Researcher: The target is the cAMP receptor protein from Stappiaceae.

Target sequence: MTIDAEVQALSRVPLFQGVEPSKLRLLAFISDRMEFQDGEHLCHQGDDGDSAFVVLSGEVAVFVDENEVARVGQYAIIGEIAILCDVPRTATLRSVGTTHILAISKDDFLKLIAEFPKVSLEIMRVLALRLEKTTRELAQARPAST

Starting minibinder: GLTRLERIDLKLARMAESNERQTEKFAKNLNAEAIAEVLKGVYTNMVETLDEYIEEARRTGDKALEDLAARLKAQTII

Backbone model:
């Protein structure tokens, strides 16, 4: 995959809206390109969280405590919350078919956020939506005492 | 008094309201370092609160609540 194709893919990641194309090019240039075959693991839950993964092509299955909880495809980013929260990998990531991944180091991701704080705000918005959903689902699952 | 689950429900609801207010505040005055600190706190508190649901569900034998809380925890932390 060419660097121009990687920059185009990064521009499609919702989290990176508003990041200048020249900065996305630098990010792609300094990041690691990885290719995974079907069933190969990108990481295991509990590993040191040293990078975020962008899916350039293909699909990744996401496991927490050995249960598949999500599948993510092209233009998804995974592991950004663990970097910001400074916690170990929260999930095991396994390739479904052939996948191409751009691995952005923790240091490079944090530098991007320092220059473009809107990226961290969007992560906060995602977490706020998850918290609202969690609150609502837990309340709905238990009948009112009235 | 409130049951254990009712106290956990209130903790979660207060956390959701606080996080919404903080998100609106940071939208008006961006500070990446401050946002990262708040994110770490919210993440930690969410995980702790969902673990409290799981532990209480196990104590009372409520398998449906245990499975729901475990699923929501997993969806939140990825």
């Amino acid at each position: 995959m060419t660097i121009d194709a990687e920059v185009q893919a990064l521009s499609r990641v919702p989290l990176f809206q508003g990041v200048e194309p020249s900065k996305l090019r630098l990010l792609a240039f300094i990041s690691d390109r990885m290719e995974f075959q079907d069933g190969e693991h990108l990481c295991h839950q509990g590993d040191d969280g040293d990078s975020a993964f962008v899916v350039l092509s293909g699909e990744v299955a996401v496991f927490v405590d050995e249960n598949e909880v999500a599948r993510v495809g092209q233009y998804a980013i995974i592991g950004e919350i663990a970097i910001l929260c400074d916690v170990p990998r929260t999930a095991t990531l396994r390739s479904v078919g052939t996948t191409h991944i751009l691995a952005i180091s923790k240091d490079d991701f944090l530098k991007l956020i320092a220059e473009f704080p809107k990226v961290s705000l969007e992560i906060m918005r995602v977490l706020a939506l998850r918290l609202e959903k969690t609150t609502r689902e837990l309340a709905q699952a238990r009948p009112a005492s009235t | 008094g409130l049951t254990r689950l009712e106290r956990i429900d209130l903790k979660l609801a207060r956390m959701a309201e606080s996080n919404e207010r903080q998100t609106e505040k940071f939208a008006k005055n961006l500070n990446a370092e401050a946002i990262a600190e708040v994110l770490k706190g919210v993440y930690t508190n969410m995980v702790e609160t969902l673990d409290e649901y799981i532990e209480e569900a196990r104590r009372t034998g409520d398998k449906a609540l245990e499975d729901l809380a475990a699923r929501l925890k997993a969806q939140t932390i990825i």

Modeller: All structures and effects here are computed, not measured, and come from predictions of the interface.

Researcher: What does the candidate L12->I/Y43->F do to the starting design?

Modeller: Predicted binding is much weaker. In the binder's first helix, I12 keeps target T135 but loses L131 and T134. In the second, F43 lacks tyrosine's hydroxyl and no longer reaches target T90. Either loss could be responsible.

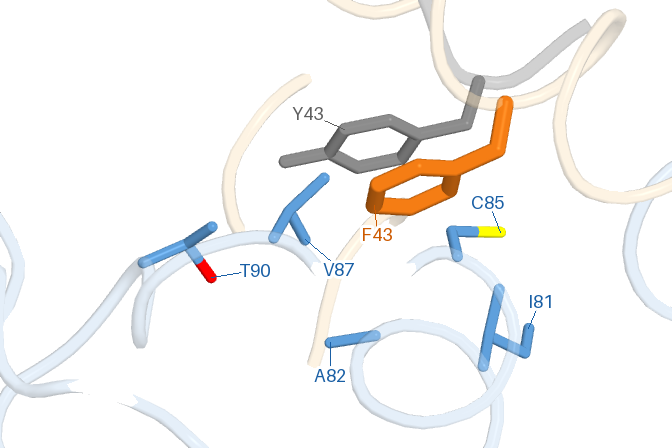
Y43->F near target I81, C85, V87 and T90, with the old side chain gray, the new orange and the target blue. These views use one predicted model apiece and draw its polar contacts as dashes; the text follows the consensus of the predictions, so the two can differ.

Researcher: What about D9->T/L50->Q?

Modeller: This is expected to hurt badly, and no reliable pose emerges. Binder D9 forms a salt bridge with target R142, while L50 rests against target T134. The replacements remove a charge and make a hydrophobic contact polar, but their effects cannot be separated.

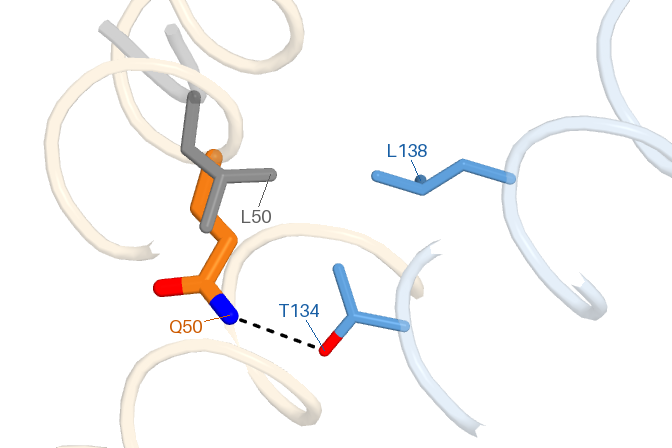
L50->Q beside target T134 and L138.

Researcher: And T23->A, in the first helix?

Modeller: Predicted affinity falls sharply. Threonine only grazes target L121, M124, R125 and A128, and alanine does pack against M124. However, binder L30, I35 and M46 each lose a hydrophobic contact, so the smaller residue may alter how the helices sit.

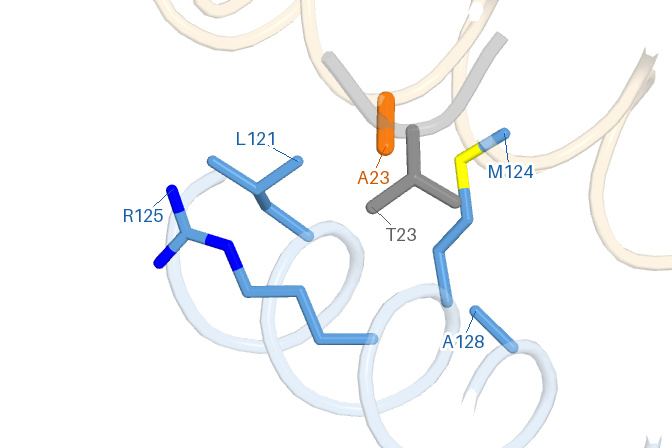
T23->A facing target L121, M124, R125 and A128.

Researcher: How does M46->L/I78->V fare?

Modeller: It is predicted to be damaging. In the second helix, L46 keeps target L131 but loses L127, and the binder's terminal V78 keeps target V62 but loses V69. Both side chains are shorter, so reach may matter at either site.

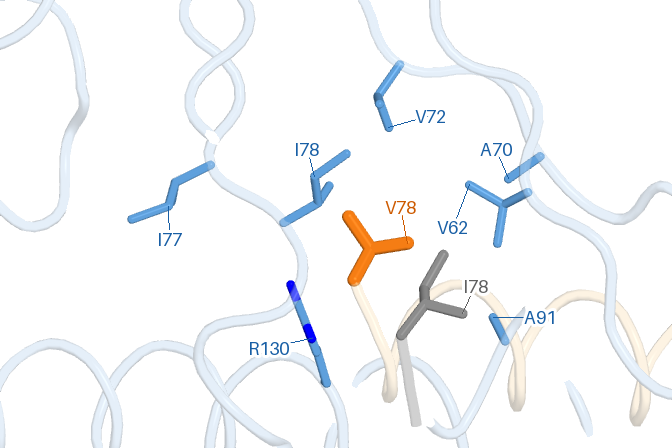
Binder I78->V near target V62, A70 and A91.

Researcher: What happens with V38->T/R71->F?

Modeller: Predicted binding is stronger, and this candidate becomes the baseline. Binder T38 touches target M124 just as valine does. In the third helix, R71 pairs with target E137 but also sits near the positive K133, whereas F71 lies against target V69. Trading mixed electrostatics for hydrophobic packing plausibly helps, though neither replacement appears alone.

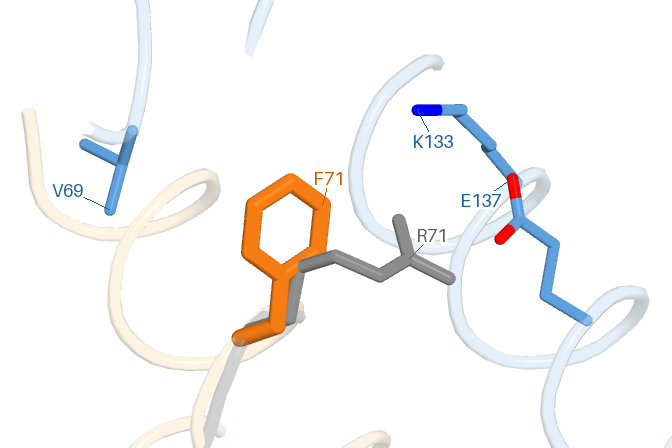
R71->F near target V69, K133 and E137.

Researcher: And L39->I, in the second helix?

Modeller: Predicted affinity holds level, so the baseline stays. Isoleucine meets the same hydrophobic patch as leucine: target L84, I123, M124 and L127.

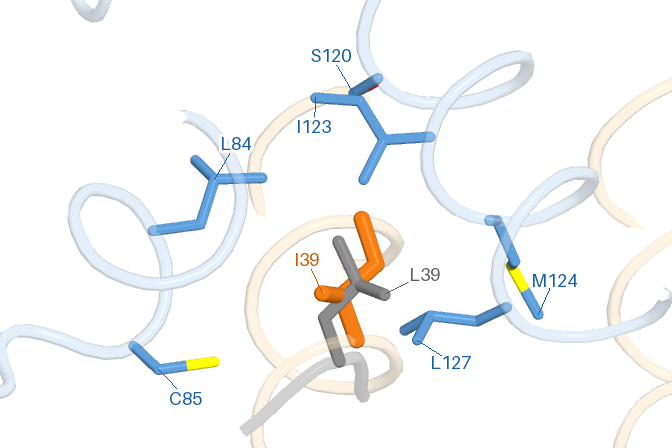
L39->I against target L84, I123, M124 and L127.

Researcher: What does L12->G/Q75->R do?

Modeller: It is predicted to be severely damaging, leaving the pose uncertain. Glycine removes the side chain covering target L131 and T135, and tends to destabilize helices. Binder Q75 hydrogen-bonds to target K133 and the V69 backbone, and arginine there might repel that lysine. Either replacement could explain the result.

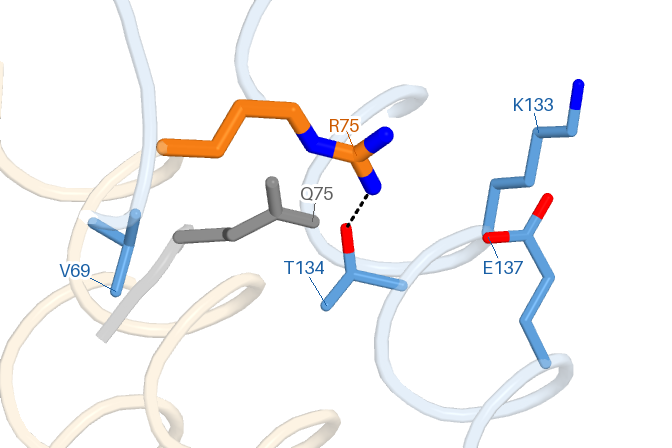
Q75->R near target V69, K133 and E137.

Researcher: How about I35->F/L39->F?

Modeller: Predicted binding is far weaker. Both rings spread across more of the patch around target L84 and I123, yet binder A32 loses target I113 and P117, and L30 loses K118. The added bulk may lever the start of the second helix away.

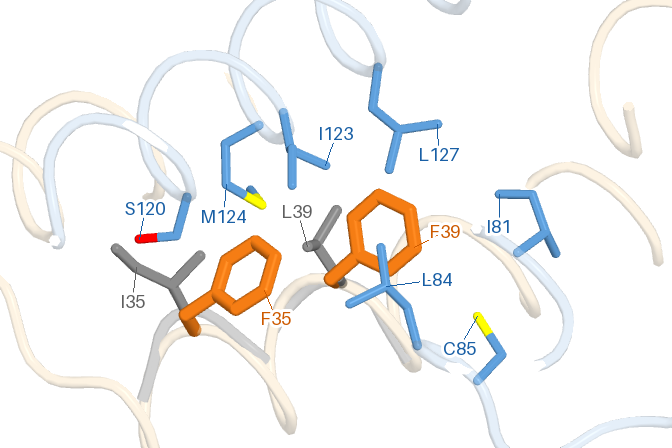
I35->F/L39->F against target L84, S120, I123 and M124.

Researcher: And L30->M/L50->V?

Modeller: Predicted affinity drops steeply. In the binder's loop, M30 retains leucine's contacts with target P117, K118 and L121. V50 has no lasting target contact, and valine suits helices less well than leucine. That casts suspicion on position 50 without isolating it.

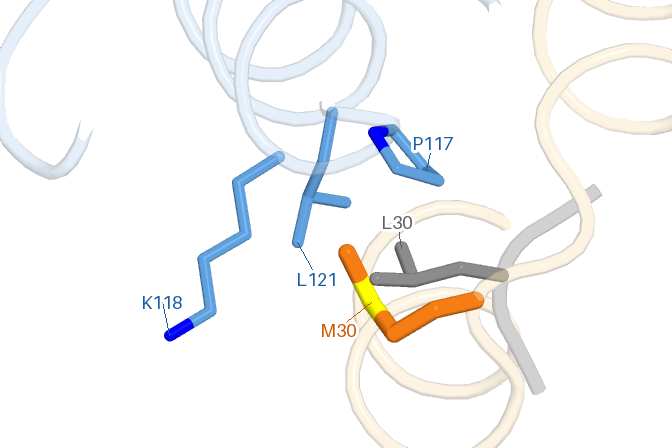
L30->M beside target P117, K118 and L121.

Researcher: What comes of D9->E?

Modeller: This is expected to help, and it joins the baseline. Glutamate keeps the salt bridge to target R142 and also packs against A139 and R142, probably thanks to its extra methylene. Binder E6 now pairs with that arginine too.

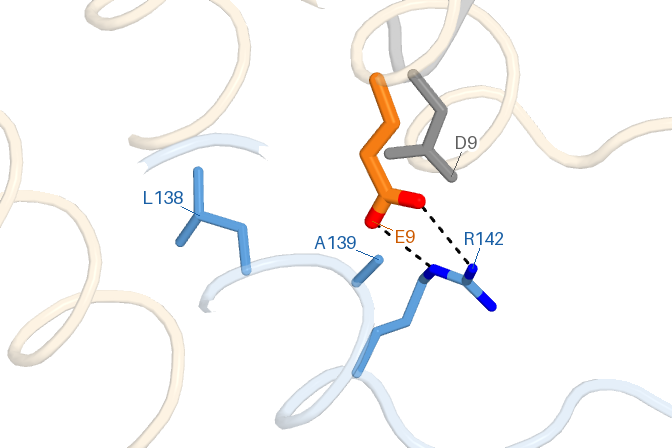
D9->E near target L138, A139 and R142.

Researcher: What about L39->G?

Modeller: It is predicted to be tolerated, with no gain to carry forward. Leucine's packing on target L84, I123 and M124 disappears, and glycine merely brushes C85 and M124. Although well placed, that side chain seems dispensable in this baseline.

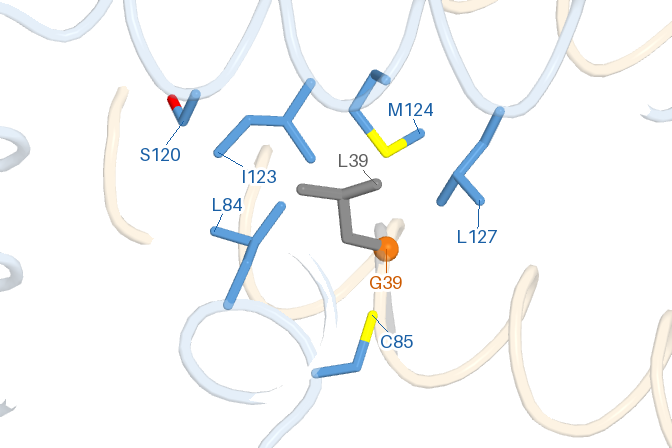
L39->G opposite target L84, C85, I123 and M124.

Researcher: How does E20->F/V42->N compare?

Modeller: Predicted affinity rises, and both replacements enter the baseline. In the first helix, E20 hardly reaches target A128, whereas F20 covers A128 and L129. In the second, V42 has no consistent contact by now, and N42 only skims target M124. The ring's hydrophobic contact is a possible cause, but its share is unknown.

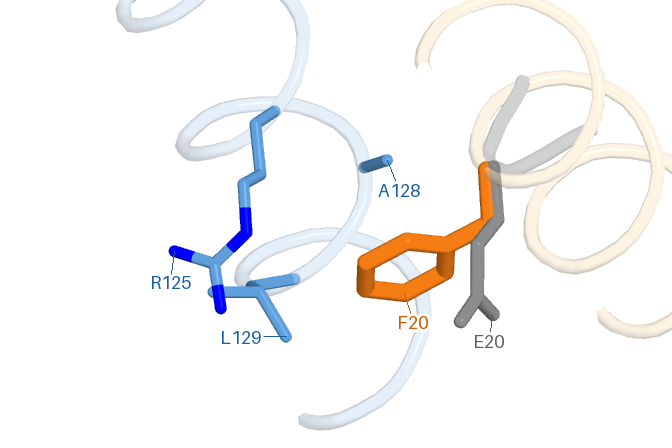
E20->F beside target R125, A128 and L129.

Researcher: And T23->V/M46->D?

Modeller: Predicted binding is much weaker, without a dependable pose. Binder T23 now packs against target L121, M124 and R125, and valine is similar in shape. Aspartate is the likelier problem, putting a charge where M46 meets target L127 and L131.

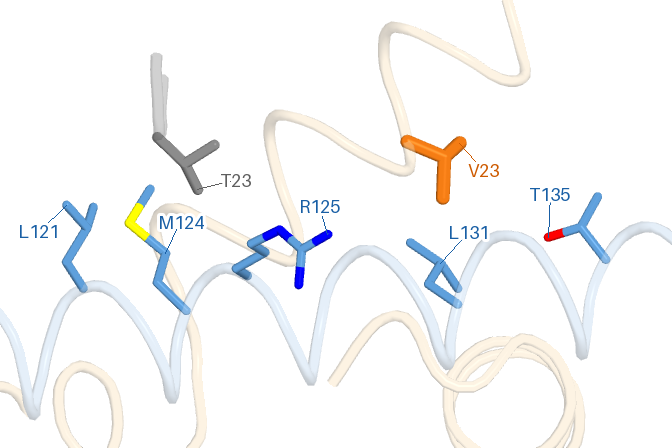
T23->V overlaid on the baseline pose, near target L121, M124 and R125.

Researcher: What does L39->M/L72->R give?

Modeller: Predicted affinity barely moves, and the baseline stands. M39 keeps leucine's contacts and adds target C85. In the third helix, R72 gives up target L138 for a hydrogen bond to T134 and a salt bridge with E137, but approaches the positive K133. Those gains and costs may cancel.

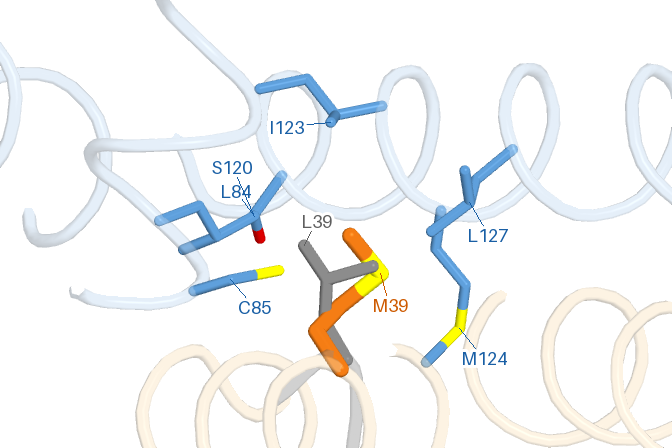
L39->M against target L84, C85, I123 and M124.

Researcher: What about F20->R/T23->V?

Modeller: The pair is predicted to be tolerated, leaving the baseline unchanged. V23 preserves threonine's contacts, which further implicates M46->D in the earlier loss. R20 sheds the packing on target A128 and L129 and only grazes A128 and E132, so the ring does not look essential.

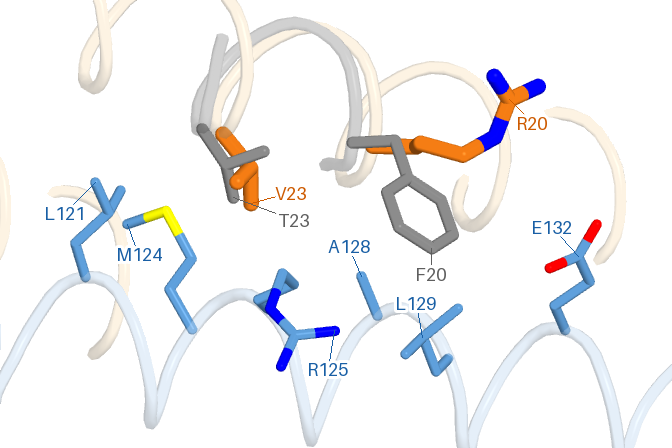
F20->R/T23->V near target L121, M124, R125, A128 and L129.

Researcher: And E9->I/F26->M?

Modeller: Predicted binding is about the same, so neither is kept. M26 contacts target M124 as phenylalanine does. I9 packs against target L138 and A139, while the salt bridges from binder positions 6 and 9 to R142 vanish. Hydrophobic contact may substitute for charge pairing here.

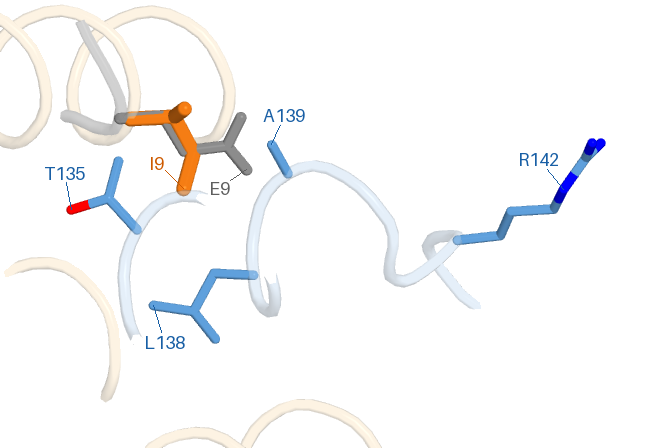
E9->I near target L138, A139 and R142.

Researcher: Which design comes out best?

Modeller: The one carrying D9->E/E20->F/V38->T/V42->N/R71->F, with a confidently modelled interface and far stronger predicted binding than the start.

Final sequence: GLTRLERIELKLARMAESNFRQTEKFAKNLNAEAIAETLKGNYTNMVETLDEYIEEARRTGDKALEDLAAFLKAQTII

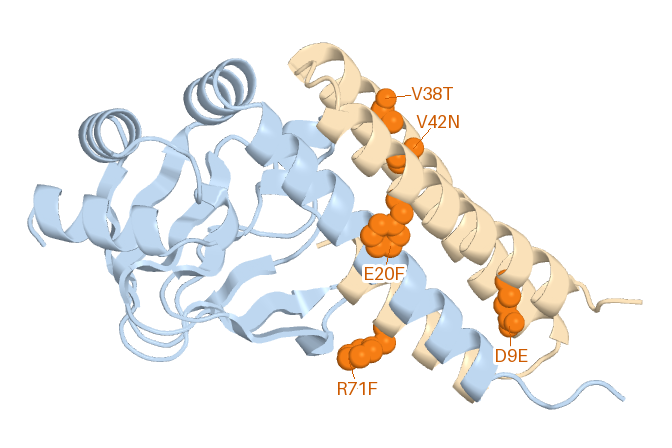
The final complex, with the target pale blue, the binder pale orange and the replaced side chains as orange spheres.

Researcher: What does this target want from a binder?

Modeller: The predictions favor mostly hydrophobic coverage of the target helix from L121 to R142, and of the patches around C85 and V69. On the binder, they favor keeping L12, I35, Y43, M46, L50, Q75 and I78, although the evidence for each comes from paired replacements.

Position 23 appears to need the bulk of threonine or valine. Position 9 suits a side chain reaching target A139, either glutamate or isoleucine. Phenylalanine fits at 20 and 71, though arginine is tolerated at both 20 and 72. Position 39 accepts residues from glycine to methionine.

The predictions argue against alanine at 23, paired aromatic rings at 35 and 39, and probably negative charge at 46 or glycine at 12.